Nanobody replacements against Streptomyces PqqD

A phenylalanine on a helix, flanked by a glutamate and an arginine and lying near a short strand, is the landmark of this site on the pyrroloquinoline quinone biosynthesis protein PqqD. Nothing here has been assayed: structures and binding effects are all model predictions.

Target: MNGAPARCWRLRRGVRLGHDPVRRTPVLLHPEGVLLLNETAAAILRVCQDTAGAAEIEDVLAERYDTVDTEEVEAFLAALAARHLLEPVTSAQTSAPGGAGPESGRHCGG

Starting nanobody: QVQLQESGGGLVQPGGSLRLSCAASGTPISRRSLGWYRQAPGKERELVASIIVSGALYYAESVEGRFTISRDNVKNTLYLQMNSLKPEDTAMYYCRDENTDSWGQGTQVTVSS

A model of the two together, with the target as the first chain:
Amino acid sequence: MNGAPARCWRLRRGVRLGHDPVRRTPVLLHPEGVLLLNETAAAILRVCQDTAGAAEIEDVLAERYDTVDTEEVEAFLAALAARHLLEPVTSAQTSAPGGAGPESGRHCGG
Amino acid sequence: QVQLQESGGGLVQPGGSLRLSCAASGTPISRRSLGWYRQAPGKERELVASIIVSGALYYAESVEGRFTISRDNVKNTLYLQMNSLKPEDTAMYYCRDENTDSWGQGTQVTVSS
Repeated sequence: MNGAPARCWRLRRGVRLGHDPVRRTPVLLHPEGVLLLNETAAAILRVCQDTAGAAEIEDVLAERYDTVDTEEVEAFLAALAARHLLEPVTSAQTSAPGGAGPESGRHCGG
Repeated sequence: QVQLQESGGGLVQPGGSLRLSCAASGTPISRRSLGWYRQAPGKERELVASIIVSGALYYAESVEGRFTISRDNVKNTLYLQMNSLKPEDTAMYYCRDENTDSWGQGTQVTVSS
């Protein structure tokens, strides 16, 4: 996929998902600060621990919630990228051998 | 478009508290990414705290545990409660709407013995 915006995301090096036992809330930790997460944000970021695209994130959220606001998901990812907590990854994918036809350019592989 | 006006700054002793307000007009602030930034003399402007569109709350390491960001959607106002203030918190504080990249004019906070 050439010239398209990077559609895959991962946590930047040094950024990790954790849990604050005192606040009883998931957190995203990095050396310069902390992000206190609600459950939806945590669900998104669990997917981003491996490289993930918006479609993969939305699919995971759809399993938990009746509706998924795709505009809000994209805004959240952009906000984290602006804070250098996420980084874009050029799509590098491998379809499973013998799988269904080619997936859209939205899948992201390990 | 949003217009932002900060207030609540002032001179305070170390260990004191202040609450900053950022009154927004022109558009509701609900479901937006909003933040407080500060700039000390000779330093770059830095993010202090923000409410990200999802409702997640970000705090810089230097203020975590001491500052609390919040908003009141009825009053269309963003707040920063600053406790346990230190001289290094001295700066001009700015409110920013990250969706439109709009900034307020700033309010000065001075923490001095």

Numbering is sequential along each chain, not an antibody scheme. That phenylalanine is target F76. The binder's CDR2 covers it and pairs backbones with target V34 and L36, while binder R31 and E98 form salt bridges with target E72 and R83, respectively.

1. A quick pass on V53L+S54Q predicts better binding. L53 keeps valine's contacts with target A75 and F76, and Q54 keeps the backbone hydrogen bond to target N38. Binder G55 now also bonds to N38 and binder A56 reaches F76, which may outweigh binder Y58's lost hydrogen bond to target H30. This becomes the current lead.

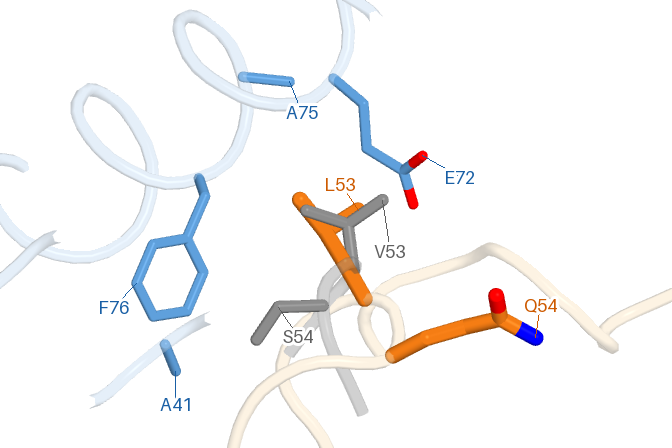
V53L+S54Q near target E72, A75 and F76, with old side chains gray, new ones orange and target residues blue. Here and below, any dashes link polar atoms that lie close in one sampled model; a bond that most other predictions lack is treated as absent in the text.

2. Variant R31Y+A56K is modelled as a badly compromised binder, with no reliable pose. Tyrosine cannot reproduce the salt bridge to target E72, and lysine brings bulk and charge where alanine meets target L35 and F76. Either could be responsible.

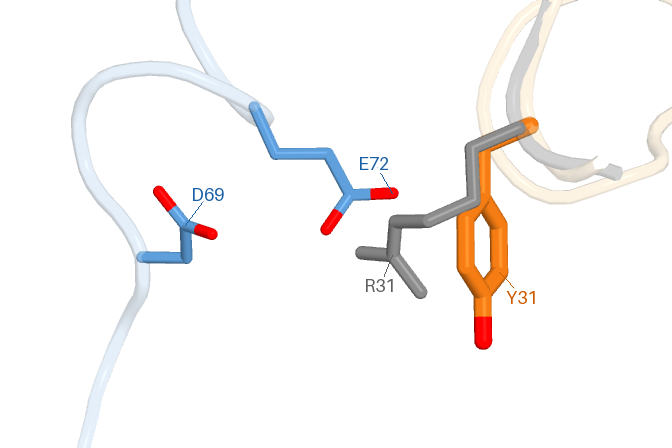
R31Y on the earlier pose, beside target D69 and E72.

3. Here's the deal with R31V+Y59W: it is predicted to bind worse. V31 only grazes target D69 and E72, losing the salt bridge. The binder docks differently, with the backbone at 59 bonding to target L36 instead of V34, which suggests slipped strand pairing.

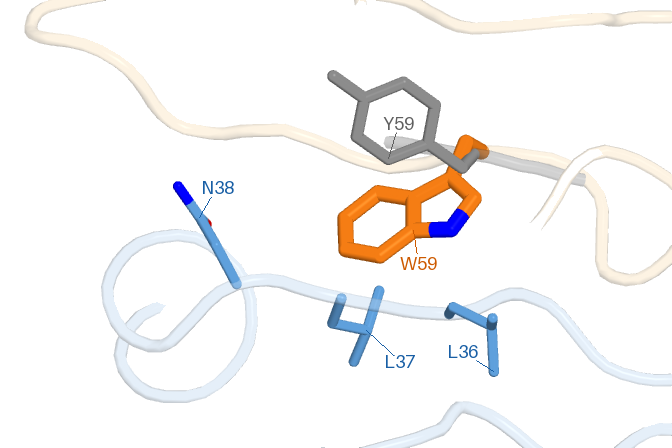
Y59W overlaid near target L36, L37 and N38.

4. A quick look at S50Y+L53V predicts much weaker binding. In a changed pose, Y50 lacks serine's hydrogen bond to target R83, and V53 meets target E72 instead of A75 and F76. Valine makes those helix contacts in the starting design, so the bulky tyrosine is the likelier cause.

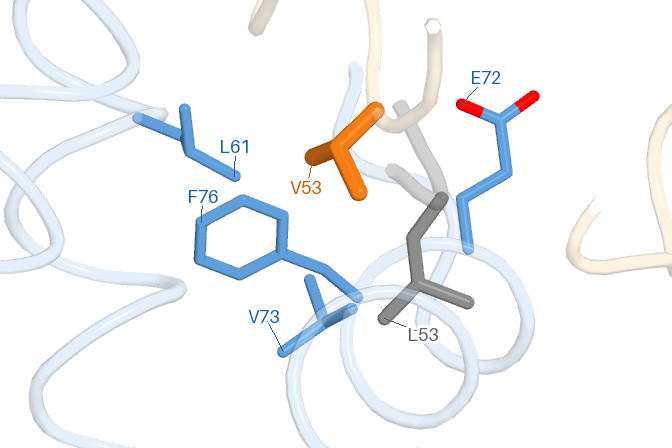
L53V overlaid near target L61, E72, V73 and F76.

5. Variant G55K+Y59R behaves as a far poorer binder in the model, which cannot place it confidently. In the current lead, G55 and Y59 bond to the backbone of target N38 and V34. Losing glycine's flexibility or tyrosine's packing against target L36 may undermine that pairing.

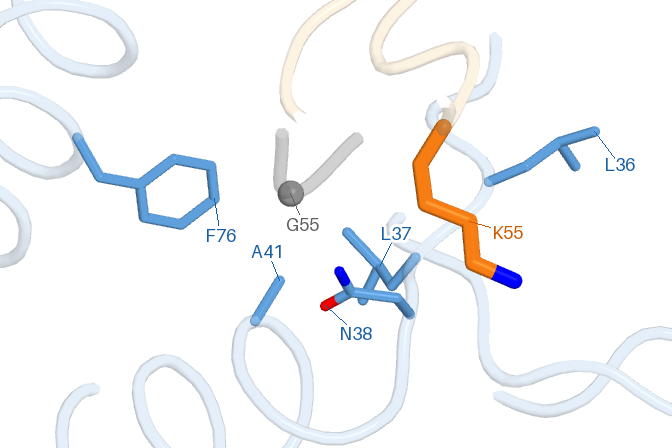
G55K on the earlier pose, near target L37, N38 and A41.

6. With I52A+Y59F, the story is much worse predicted binding. No dependable pose emerges. Alanine probably leaves a gap where isoleucine rests against target F76, L80 and R83, though the missing hydroxyl at binder position 59 could also matter.

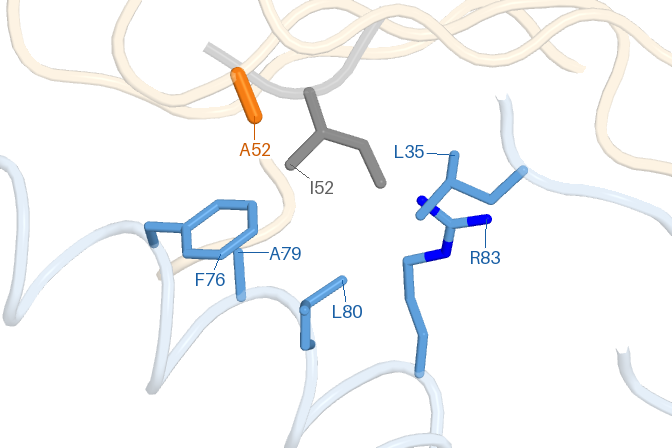
I52A facing target L35, F76, L80 and R83.

7. A quick pass on S33T+Y58F says it helps predicted binding. T33 brushes target R83 where serine brushes A79, and F58 keeps the ring's contacts with target H30, G33 and L35. These contacts don't explain the gain, although shedding a hydroxyl that no longer bonds to H30 might help. Both replacements join the current lead.

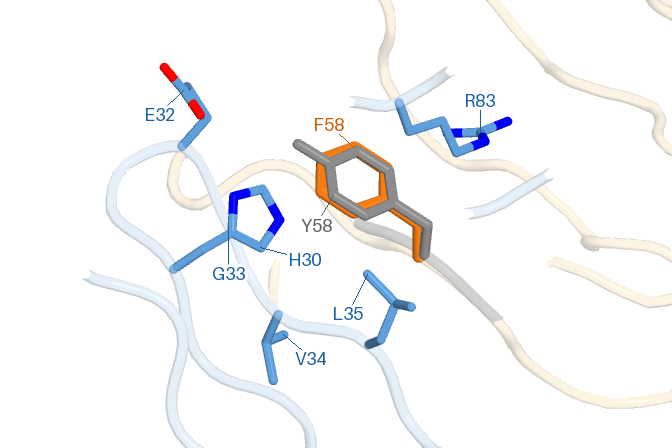
Y58F among target H30, G33, L35 and R83.

8. Variant L57A+Y59F comes out as a much weaker binder in the model. The pose changes: the backbone bond from 57 moves from target L36 to N38, and that from 59 moves from target V34 to L36. Side chains apparently help set the strand register.

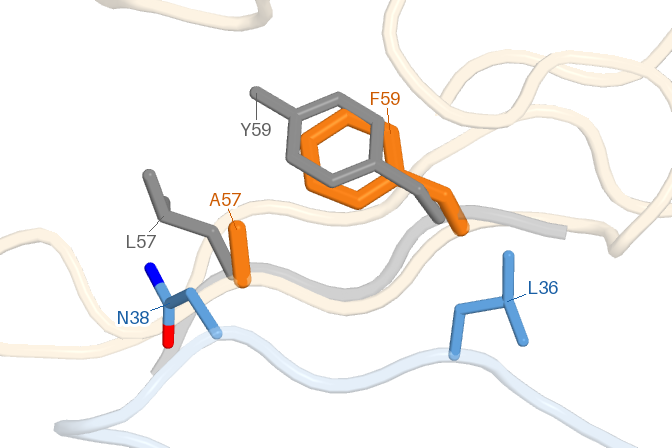
L57A+Y59F overlaid beside target L36 and N38.

9. The deal with L57W+F58P is that predicted binding falls sharply. The model finds no convincing pose. Proline removes the ring lying against target H30, G33 and L35 and suits strands poorly, so it may disrupt the neighbouring bond to target L36. Tryptophan's share cannot be separated.

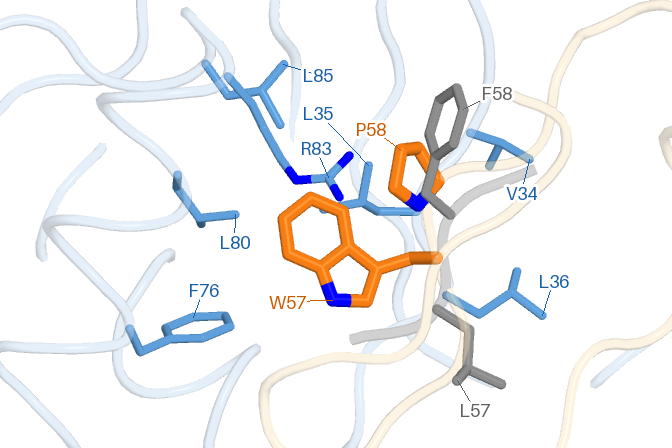
L57W+F58P on the earlier pose, near target V34, L35 and L36.

10. A quick check of S50N+L53Y predicts a large loss of binding, with the pose unresolved. Asparagine may not reproduce serine's hydrogen bond to target R83, and tyrosine may be too large for leucine's place against target A75 and F76.

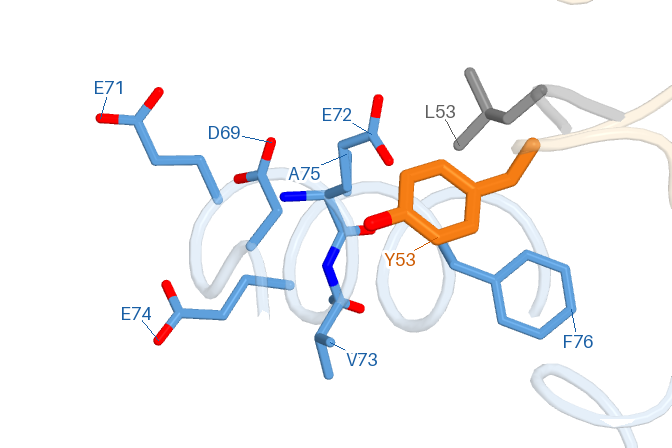
L53Y on the earlier pose, near target E72, A75 and F76.

11. Variant A56Q+L57T is computed to be a severely compromised binder, again without a trustworthy pose. Glutamine is long and polar for alanine's spot against target L35 and F76, while threonine's branching might disturb the backbone pairing with target L36.

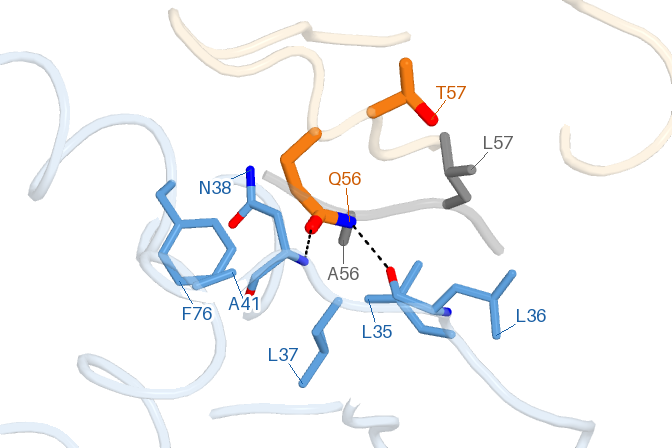
A56Q+L57T beside target L35, L36 and F76.

12. As for S50T+L57V, it is expected to bind far worse. V57 retains the backbone bond to target L36, but T50 loses the hydrogen bond to target R83, and binder I52 loses contact with target L35. Even an extra methyl may crowd position 50, though valine could contribute.

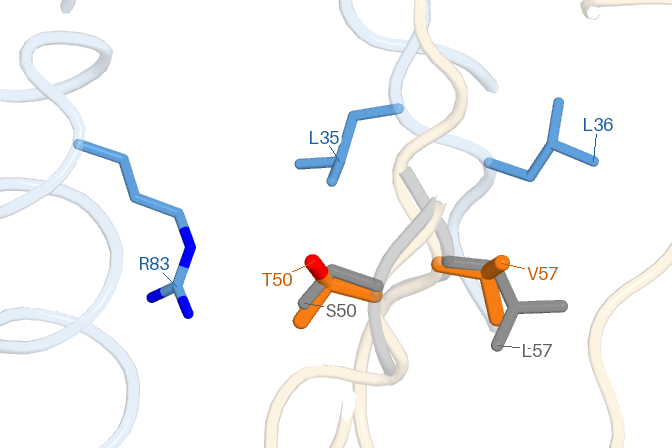
S50T+L57V near target L35, L36 and R83.

13. A quick pass on L53V+A56R predicts heavy damage to binding, and no pose stands out. Valine shortens the side chain meeting target A75 and F76, but the starting design accommodates it. That points toward arginine fitting poorly against target L35 and F76.

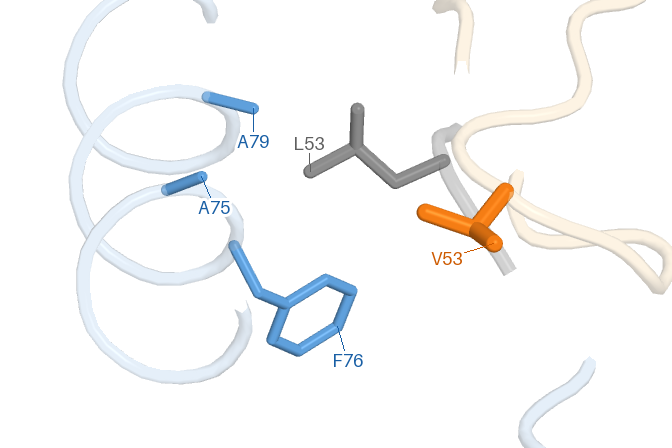
L53V on the earlier pose, near target A75, F76 and A79.

14. Variant R31G+Y59P behaves as a much poorer binder in the prediction. In a different pose, G31 has a backbone hydrogen bond to target E72 in place of the salt bridge. P59, lacking an amide hydrogen, loses the pairing with target V34 and leans on target R23.

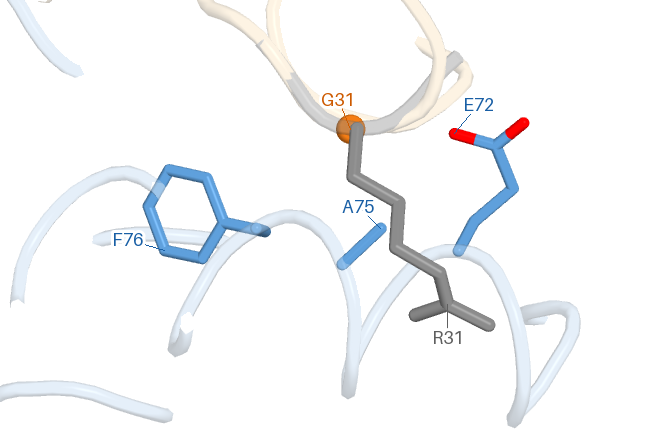
R31G overlaid near target E72, A75 and F76.

15. Here's how G55Q+Y59L fares: predicted binding is far worse. Q55 still bonds to target N38 and touches target Y65, but L59 pairs with target L36 instead of V34. The shifted pose adds contacts elsewhere, which apparently cannot repay the loss of binder R31's salt bridge and binder I52's packing against target L35 and L80.

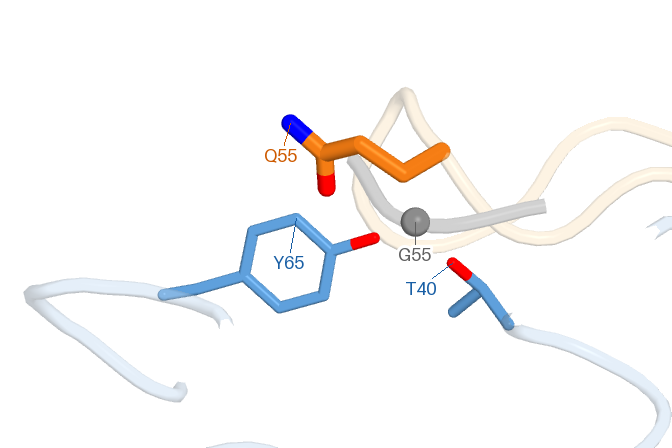
G55Q overlaid near target T40 and Y65.

16. A quick look at I52L+Q54F predicts improved binding. Where Q54 offers a backbone bond to target N38, F54 nestles among target I44, L61, E72, V73 and F76. L52 keeps isoleucine's contacts and adds target A79, while binder L47 and F58 reach target R83. Hydrophobic burial plausibly outweighs the lost contacts with target H30, N38 and A75, though neither replacement is tested alone. Both are kept.

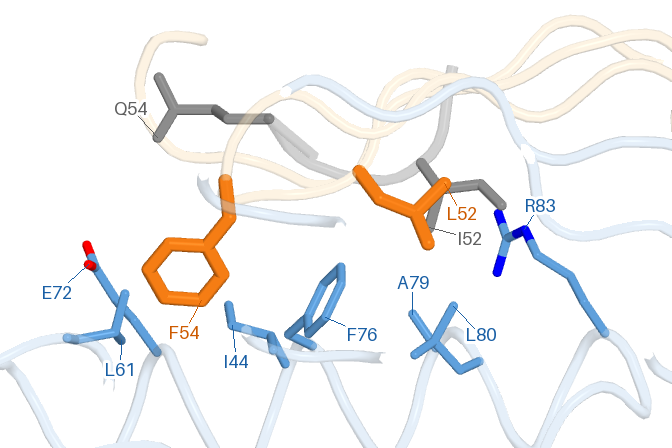
I52L+Q54F among target I44, L61, F76, A79 and L80.

The best design carries S33T+I52L+V53L+S54F+Y58F. It is predicted to bind far better than the start, with a confidently modelled interface.

Final nanobody: QVQLQESGGGLVQPGGSLRLSCAASGTPISRRTLGWYRQAPGKERELVASILLFGALFYAESVEGRFTISRDNVKNTLYLQMNSLKPEDTAMYYCRDENTDSWGQGTQVTVSS

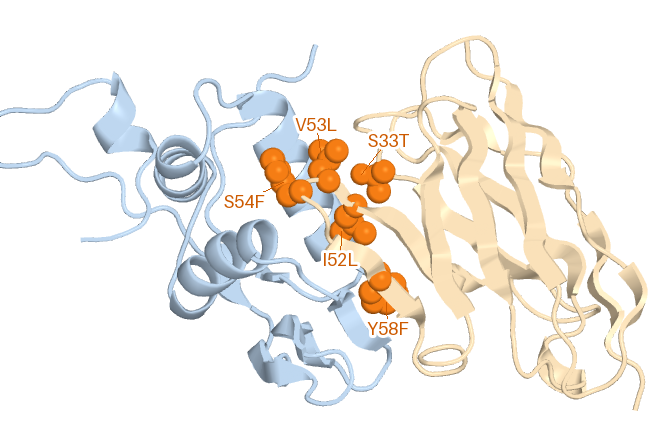
The final complex, with the target pale blue, the binder pale orange and changed side chains as orange spheres.

The predictions favor a hydrophobic CDR2 around target F76: leucines at binder positions 52 and 53, phenylalanine at 54 reaching toward target I44 and L61, and phenylalanine at 58 against target L35. They also favor keeping binder S50, G55 and A56 small, and retaining binder L57 and Y59, whose backbones pair with target L36 and V34. Around that core, binder R31, E64 and E98 complement the charges of target E72, R23 and R83, respectively.

They disfavor added bulk at binder positions 50, 55 and 56, proline in the pairing strand, and replacing binder R31, L57 or Y59. Because every variant changes two residues, each of these single-position preferences remains an inference.